The surface that the nanobody covered on its target, a nucleotidyltransferase from Phaeodactylibacter xiamenensis, was mostly helical. It was a largely hydrophobic patch interrupted by acidic side chains, so it offered both nonpolar surface to bury and polar groups to pair with.

Target sequence: MQLKQQHIDIIQRYFSQQPVKRAYLFGSYAKAEADANSDVDILVDLEYKEGIGLLFIEMQLALEDLLKKKVDLVSTKALSKHIAPLIEKDKRLIYEK

Starting nanobody sequence: QVQLVESGGGLVQAGGSLRLSCAASGISDIILAMAWYRQDPGKQRALVARILYSGFAVYDDSVKGRFTISRDNAKNTVHLQMNSLKPEDTAVYYCNAEGFENRIQYWGQGTQVTVSS

Predicted structure:
Amino acid sequence: MQLKQQHIDIIQRYFSQQPVKRAYLFGSYAKAEADANSDVDILVDLEYKEGIGLLFIEMQLALEDLLKKKVDLVSTKALSKHIAPLIEKDKRLIYEK
Amino acid sequence: QVQLVESGGGLVQAGGSLRLSCAASGISDIILAMAWYRQDPGKQRALVARILYSGFAVYDDSVKGRFTISRDNAKNTVHLQMNSLKPEDTAVYYCNAEGFENRIQYWGQGTQVTVSS
């Protein structure tokens, strides 16, 4: 199953108020292979200096509350060299500042 | 020890207002989120409203426009302003807090809200 447009609209509106330059859907929802229990995997390119900080956890929780689904939020700076090419192949742009 | 102390519940006529308050003590962590849940007899607790440390808040659809959640990060308190109350708002309301680093959730003992017609 694909992510519904209403959820994409919610994500876009939320990120417009955050220090996010771009966001991509990846994983099962990007490949239209998700089921009702699938996490929403989101890759973000941040304007803000990254840390294991309150910001990342708040954004993940906020999105989970808004979408009523589990969200796995990943920074582009956190991708391993092995994983990054796989995500680049399947990612779909859903937000750009 | 960690304590969440609720206050402000009670009996009110339909159309009236109540303000719930909850003070968290004994938590050394930053409180990532504070929330109000409700529980109806025989049902699981349901989220009414949640507010993050940043002030970002979400509401259940049934209370949007009538209830407002707010928090004071310095005092570790959360409030729920309940306006235009309806008999279906009758429930036990629970305060909830989640620590930032430990991710432990803490619960209050609950406060009864009763809305008469």

Residues are numbered sequentially along each chain, not by an antibody scheme. At the outset, the binder's CDR2 lay across target Leu54, Glu58, Leu61, Ala62, Asp65 and Leu66 and reached target Tyr14, while Leu32 in CDR1 and Phe100 in CDR3 met the area around target Ile57.

Every structure and verdict here came from computer prediction, and none from a laboratory measurement. Each round mutated the baseline, meaning the best design up to that point, and was compared with it.

## Round 1: Arg103→Pro

Arg103, in the binder's CDR3, only grazed target Ile57 and Leu61. Replacing it with proline was disfavored by the calculation, and the variant could not be placed reliably on the target. Proline restricts the backbone and has no amide hydrogen to donate, so it may have disturbed the loop, although the loss of arginine itself could equally have mattered.

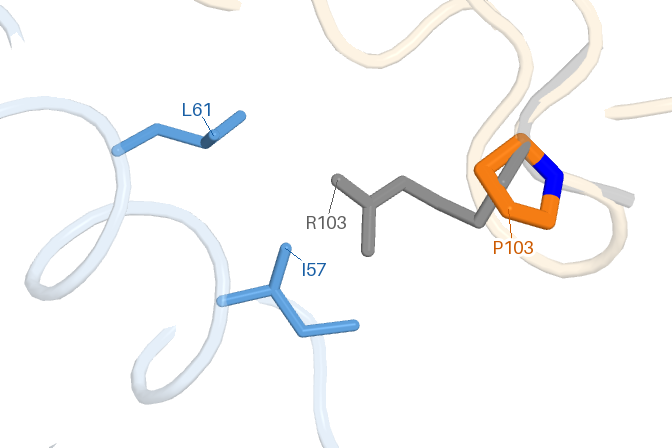
Arg103→Pro overlaid on the baseline pose near target Ile57 and Leu61, with the old side chain gray, the new one orange and target residues blue. Each close-up shows one of several predicted models, with close polar atoms joined by dashes; the text goes by what most predictions agree on, which may be fewer bonds.

## Round 2: Arg103→Leu

The same arginine, at the fringe of target Ile57 and Leu61, became leucine. The calculation disfavored this too, again leaving the binding mode uncertain. Leucine is hydrophobic like those neighbors and lacks proline's backbone constraint, which suggested that arginine supplied something its faint contacts did not reveal.

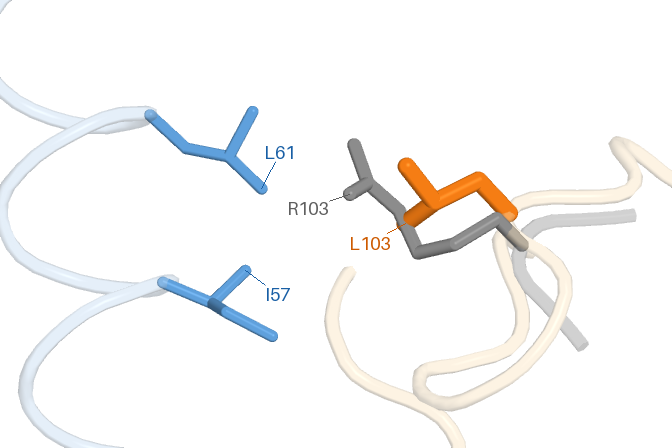
Arg103→Leu overlaid on the baseline pose, beside target Ile57 and Leu61.

## Round 3: Phe100→Met

The ring of binder Phe100 rested against target Gly53, Leu54 and Ile57. With methionine there, the calculation was essentially indifferent, and the baseline kept phenylalanine. Methionine no longer reached Gly53 but still covered Leu54 and Ile57, so a flexible hydrophobic chain could apparently stand in for the ring.

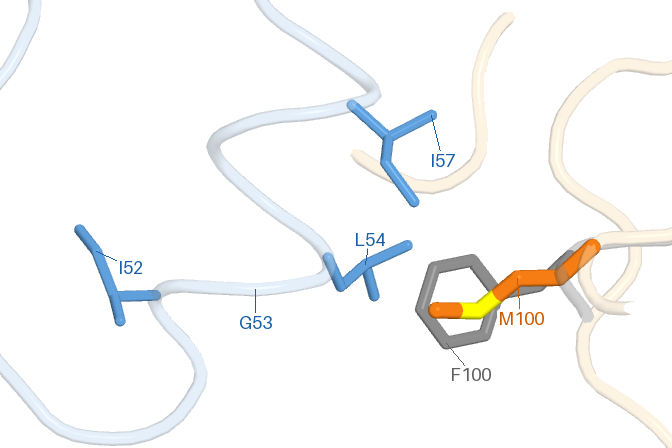
Phe100→Met with target Ile52, Gly53, Leu54 and Ile57.

## Round 4: Arg50→Phe + Val58→Arg + Phe100→Trp

In the binder's CDR2, Arg50 formed a salt bridge with target Asp65 and Val58 leaned on the same residue, while Phe100 in CDR3 covered target Gly53, Leu54 and Ile57. The combination was disfavored, and no dependable complex emerged. It removed a charge pair, introduced a charge nearby and enlarged a ring all at once, so no single mutation could be blamed.

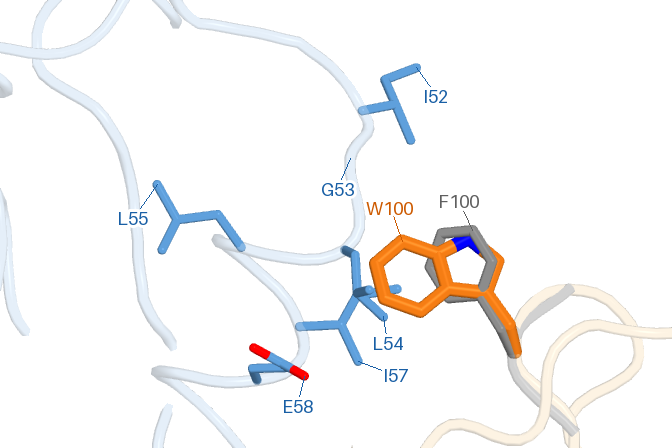
Phe100→Trp from the triple variant, overlaid on the baseline pose among target Ile52, Gly53, Leu54, Leu55, Ile57 and Glu58.

## Round 5: Val58→Thr

Binder Val58 made only nonpolar contact with target Asp65. The calculation favored threonine, and this variant became the baseline. Thr58 stayed against Asp65, formed a hydrogen bond with it and also touched target Leu66. Threonine is shaped much like valine, with a hydroxyl in place of a methyl, so it probably gave the carboxylate a partner without upsetting the fit.

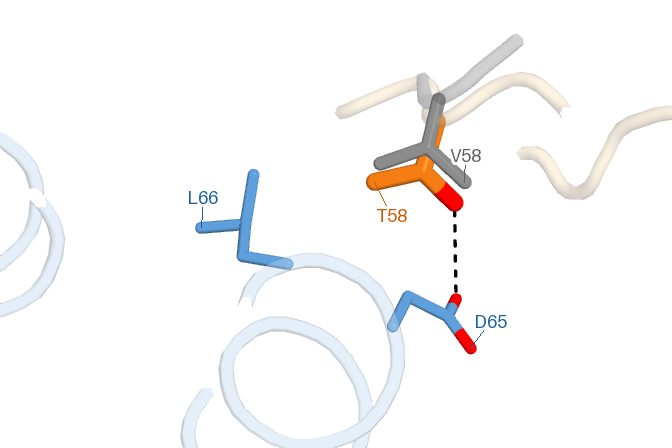
Val58→Thr beside target Asp65 and Leu66.

## Round 6: Phe100→Gly

Glycine stripped away the binder side chain that had covered target Gly53, Leu54 and Ile57. This was disfavored by the calculation. Gly100 had no lasting contact with the target, and the effects spread: binder Leu32 left target Glu58, and binder Thr58 lost both its hydrogen bond to Asp65 and its contact with Leu66. A new salt bridge between binder Arg103 and target Glu64 did not compensate. Together with the methionine result, this implied that position 100 needed hydrophobic bulk.

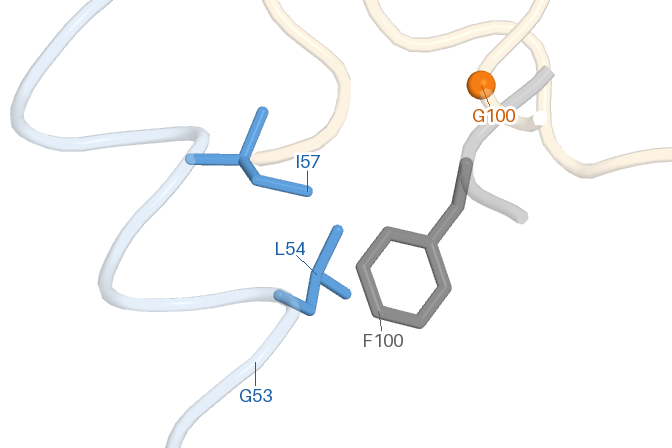
Phe100→Gly with target Gly53, Leu54 and Ile57.

## Round 7: Arg50→Asn

Binder Arg50, the salt-bridge partner of target Asp65, was changed on its own to asparagine. The calculation strongly disfavored the variant and found no convincing placement for it. Asparagine can form hydrogen bonds, but it is short and neutral, and probably could not replace a long cation reaching toward a carboxylate.

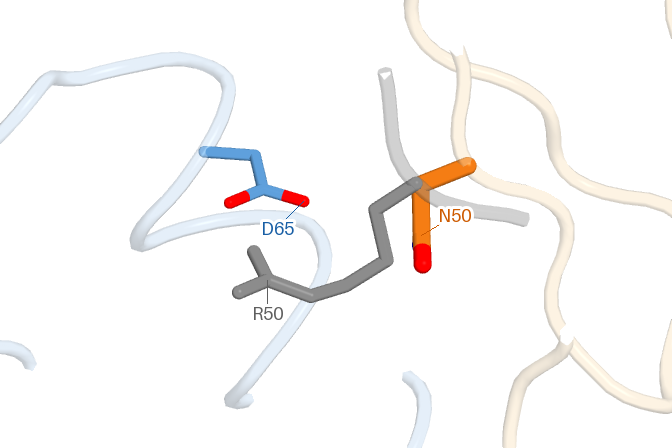
Arg50→Asn near target Asp65.

## Round 8: Arg50→Ile

Isoleucine offered a branched hydrocarbon where binder Arg50 had lain against target Asp65 and paired with its charge. It was also heavily disfavored, with the complex left unresolved. Since neither a polar nor a nonpolar neutral residue had served, arginine's charge and reach seemed important to this baseline.

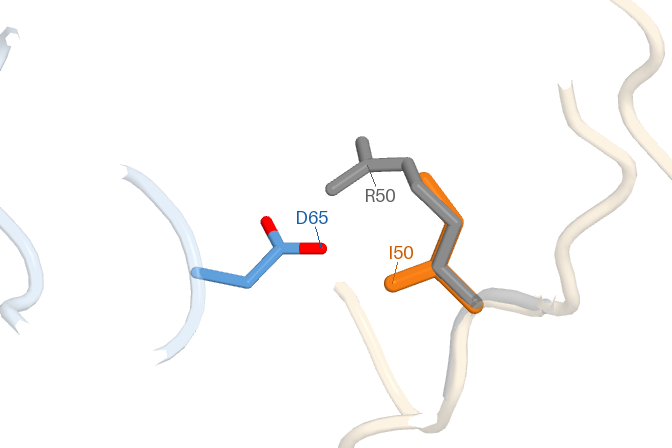
Arg50→Ile overlaid on the baseline pose, near target Asp65.

## Round 9: Tyr53→Trp

Tyr53 in the binder's CDR2 lay against target Leu54, and its backbone formed a hydrogen bond with target Glu58. Tryptophan was disfavored by the calculation. It preserved both interactions, but binder Leu32 lost touch with Glu58. The larger ring may have nudged the neighboring loop, though the contacts did not fully explain the result.

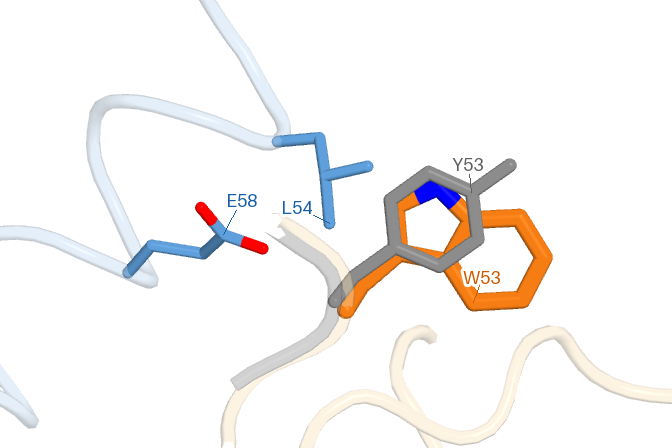
Tyr53→Trp with target Leu54 and Glu58.

## Round 10: Leu52→Phe + Gly55→Met + Thr58→Val

These mutations all fell in the binder's CDR2. Leu52 sat against target Glu58, Leu61 and Ala62, Gly55 had no persistent target contact, and Thr58 touched Leu66 and hydrogen-bonded to Asp65. The calculation strongly favored the set, and all of it passed into the new baseline.

Phe52 met the same residues as leucine had, while Met55 stayed clear of the target. The restored Val58 touched Asp65 and Leu66 without a hydrogen bond, and binder Tyr53 lost its backbone bond to Glu58. A broader side chain at position 52 may have covered the helix more fully, but no variant separated the mutations, so the gain belonged to the group. Threonine's hydrogen bond was evidently dispensable in this setting.

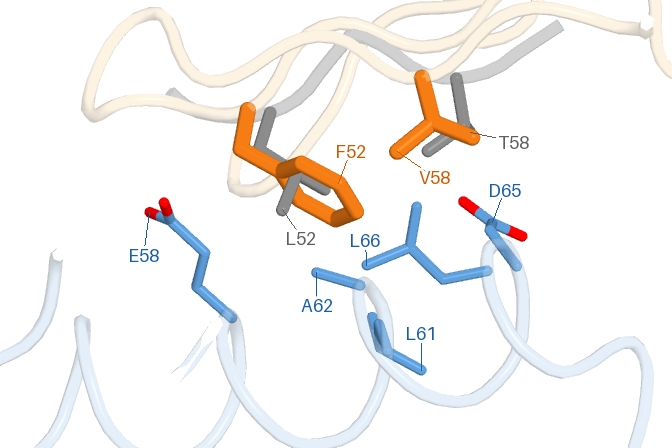
Leu52→Phe and Thr58→Val with target Glu58, Leu61, Ala62, Asp65 and Leu66.

## Round 11: Arg103→Leu

On the new baseline, binder Arg103 still just brushed target Ile57 and Leu61, and leucine was tried again. Once more the calculation disfavored it. This time a complex could be modelled, in which Leu103 made no consistent target contact and binder Leu32 had withdrawn from Ile57. Arginine may therefore have acted indirectly, by helping to position the loops.

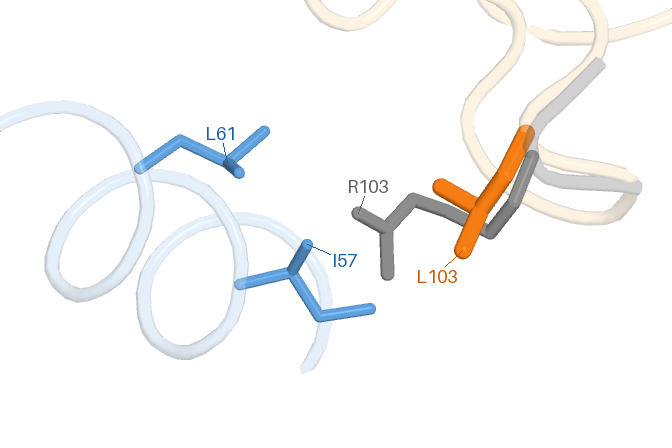
Arg103→Leu beside target Ile57 and Leu61.

## Round 12: Glu98→Tyr

Glu98, in the binder's CDR3, made only glancing contact with target Leu61. Tyrosine was neither favored nor disfavored to any clear degree, and it was not carried forward. Tyr98 settled against Leu61 and binder Arg103 gained contact with Ile57, but binder Leu32 lost Leu61. The ring seemed to redistribute the coverage of this patch without improving it.

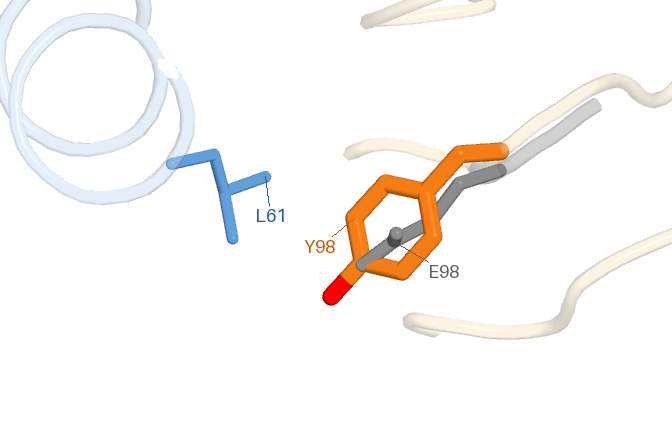
Glu98→Tyr next to target Leu61.

## Round 13: Ile30→Val + Leu32→Met + Phe56→Ala

In the binder's CDR1, Ile30 skimmed target Leu54, and Leu32 touched Ile57, Glu58 and Leu61. Phe56 in CDR2 lay among target Tyr14, Ala62 and Leu66. The trio was disfavored by a wide margin and yielded no trustworthy pose. Cutting Phe56 back to alanine was the most drastic change and a plausible cause, but it was never tested alone.

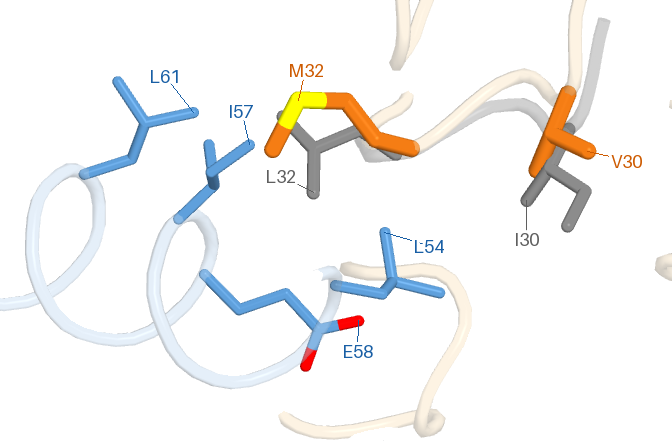
Leu32→Met and Ile30→Val with target Leu54, Ile57, Glu58 and Leu61.

## Round 14: Leu32→Tyr

Binder Leu32 offered a purely nonpolar side chain to target Ile57, Glu58 and Leu61. Tyrosine was favored by the calculation and entered the baseline. Tyr32 lay along Glu58, Leu61 and Ala62, hydrogen-bonding to Asp65 and to the backbone of Leu61 and Ala62.

The binder also shifted on the target. Its Phe52 traded Leu61 for Leu66, and its Tyr53 reached Leu55 and regained the backbone bond to Glu58, while its Phe56 left Ala62 and its Val58 left Asp65. Tyrosine probably suited this mixed surface because its ring could cover the helix while its hydroxyl met polar groups.

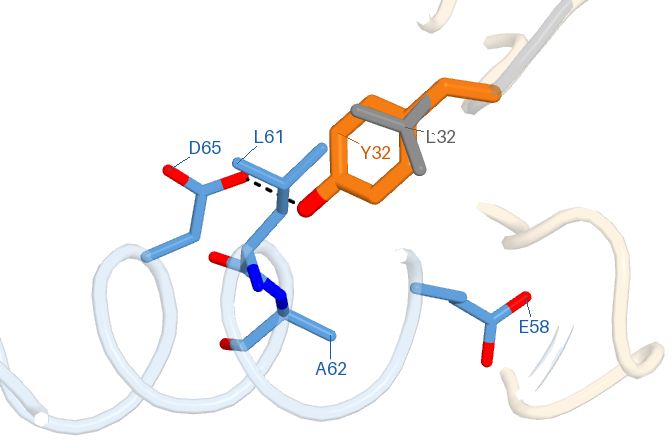
Leu32→Tyr with target Glu58, Leu61, Ala62 and Asp65, with the old binder overlaid on the new pose.

## Round 15: Tyr53→Lys

Binder Tyr53 now covered target Leu54 and Leu55, and its backbone bonded to Glu58. The calculation sharply disfavored lysine. Lys53 retained only the contact with Leu54, while binder Phe52 lost Leu66 and binder Ser54 lost a hydrogen bond to target Gln18. A slim, charged chain was probably a poor cover for the leucines, even with an acid nearby. Since tryptophan had also been disfavored, tyrosine's particular size and shape seemed to matter.

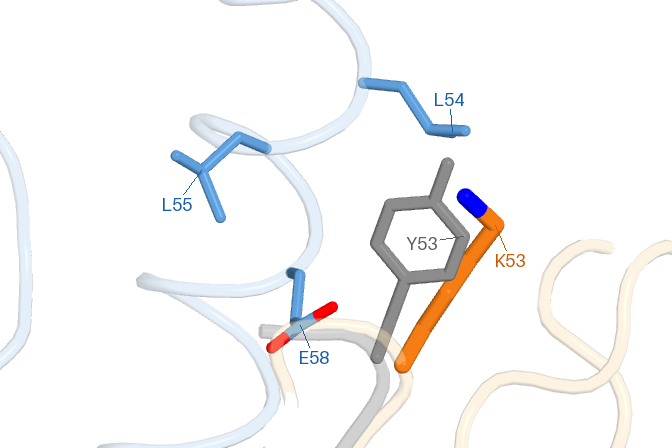
Tyr53→Lys with target Leu54, Leu55 and Glu58.

## Round 16: Tyr32→Lys

Binder Tyr32 lay against target Glu58, Leu61 and Ala62 and made hydrogen bonds to the helix backbone and Asp65. Lysine here was strongly disfavored, and the prediction did not settle on a credible complex. Although it could in principle have paired with either acid, it apparently could not replace a rigid ring that both covered the surface and positioned a hydroxyl.

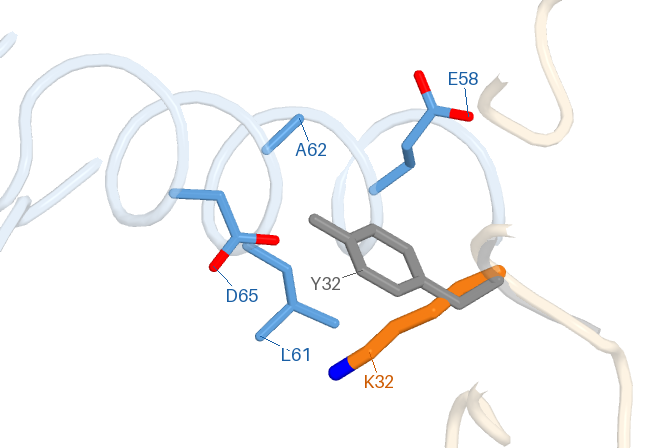
Tyr32→Lys overlaid on the baseline pose, with target Glu58, Leu61, Ala62 and Asp65.

## Round 17: Phe100→Trp

In the shifted pose, binder Phe100 nestled among target Leu54, Ile57, Glu58 and Leu61. Tryptophan, now tested alone, was heavily disfavored by the calculation, and no reliable binding mode remained. Methionine had been tolerated earlier and glycine had not, so the site appeared to need a hydrophobic residue within a size range that the indole exceeded.

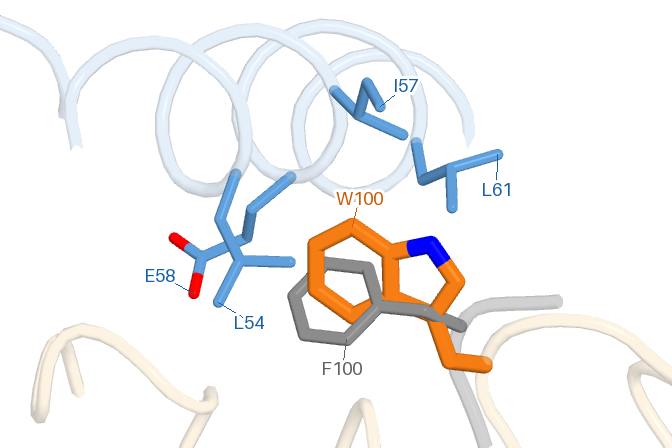
Phe100→Trp with target Leu54, Ile57, Glu58 and Leu61.

## Round 18: Arg103→Lys

Binder Arg103, by now resting against target Leu61, was exchanged for another cation. The calculation strongly disfavored lysine, and the variant's position on the target was uncertain. Positive charge alone was thus insufficient. Arginine's flat guanidinium group may have supported the loop in a way that proline, leucine and lysine could not, but its target contacts did not account for such sensitivity.

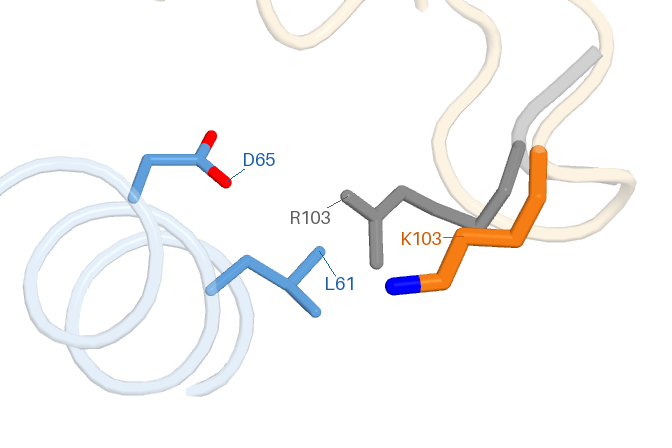
Arg103→Lys overlaid on the baseline pose, near target Leu61 and Asp65.

## The resulting design

The best design overall came from round 14. It differed from the start by Leu32→Tyr + Leu52→Phe + Gly55→Met, position 58 having returned to valine. The calculation strongly favored it over the starting nanobody and predicted its interface with confidence.

Final nanobody sequence: QVQLVESGGGLVQAGGSLRLSCAASGISDIIYAMAWYRQDPGKQRALVARIFYSMFAVYDDSVKGRFTISRDNAKNTVHLQMNSLKPEDTAVYYCNAEGFENRIQYWGQGTQVTVSS

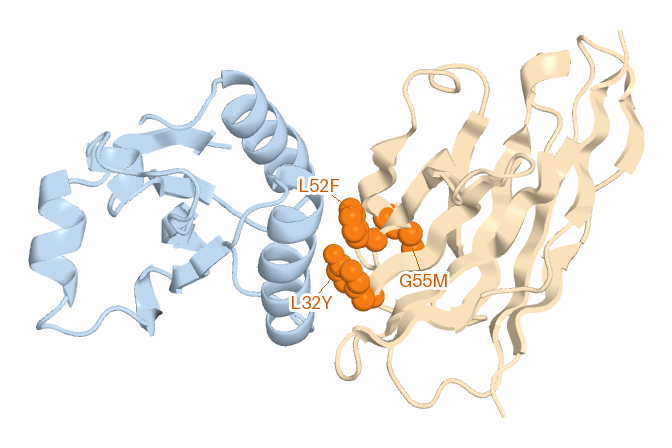
The whole final complex, with the target pale blue, the binder pale orange and the side chains that differ from the start as orange spheres.

## What this target asked of a binder

The predictions favored aromatic side chains of moderate size spread along the target helix. Binder position 32 was best served by tyrosine, which combined surface coverage with hydrogen bonds to Asp65 and the helix backbone. Position 53 preferred tyrosine over target Leu54 and Leu55, and position 100 called for phenylalanine, or in the earlier pose methionine, against target Leu54 and Ile57.

Binder Phe52 covered target Glu58, Ala62 and Leu66, and binder Phe56 extended the interface to target Arg13, Tyr14, Gln17 and Leu66, although neither was tested alone. Binder Ser54 added hydrogen bonds to target Gln18 and Glu58.

The predictions also favored keeping the binder's arginines at 50 and 103. Arg50 had resisted replacement while it paired with Asp65, though it was not among the final contacts, and Arg103 tolerated none of its substitutes despite its modest footprint. The changes to avoid were tryptophan at binder positions 53 or 100, glycine at 100, and lysine in place of either interface tyrosine, however inviting the target's acidic residues made a positive charge appear.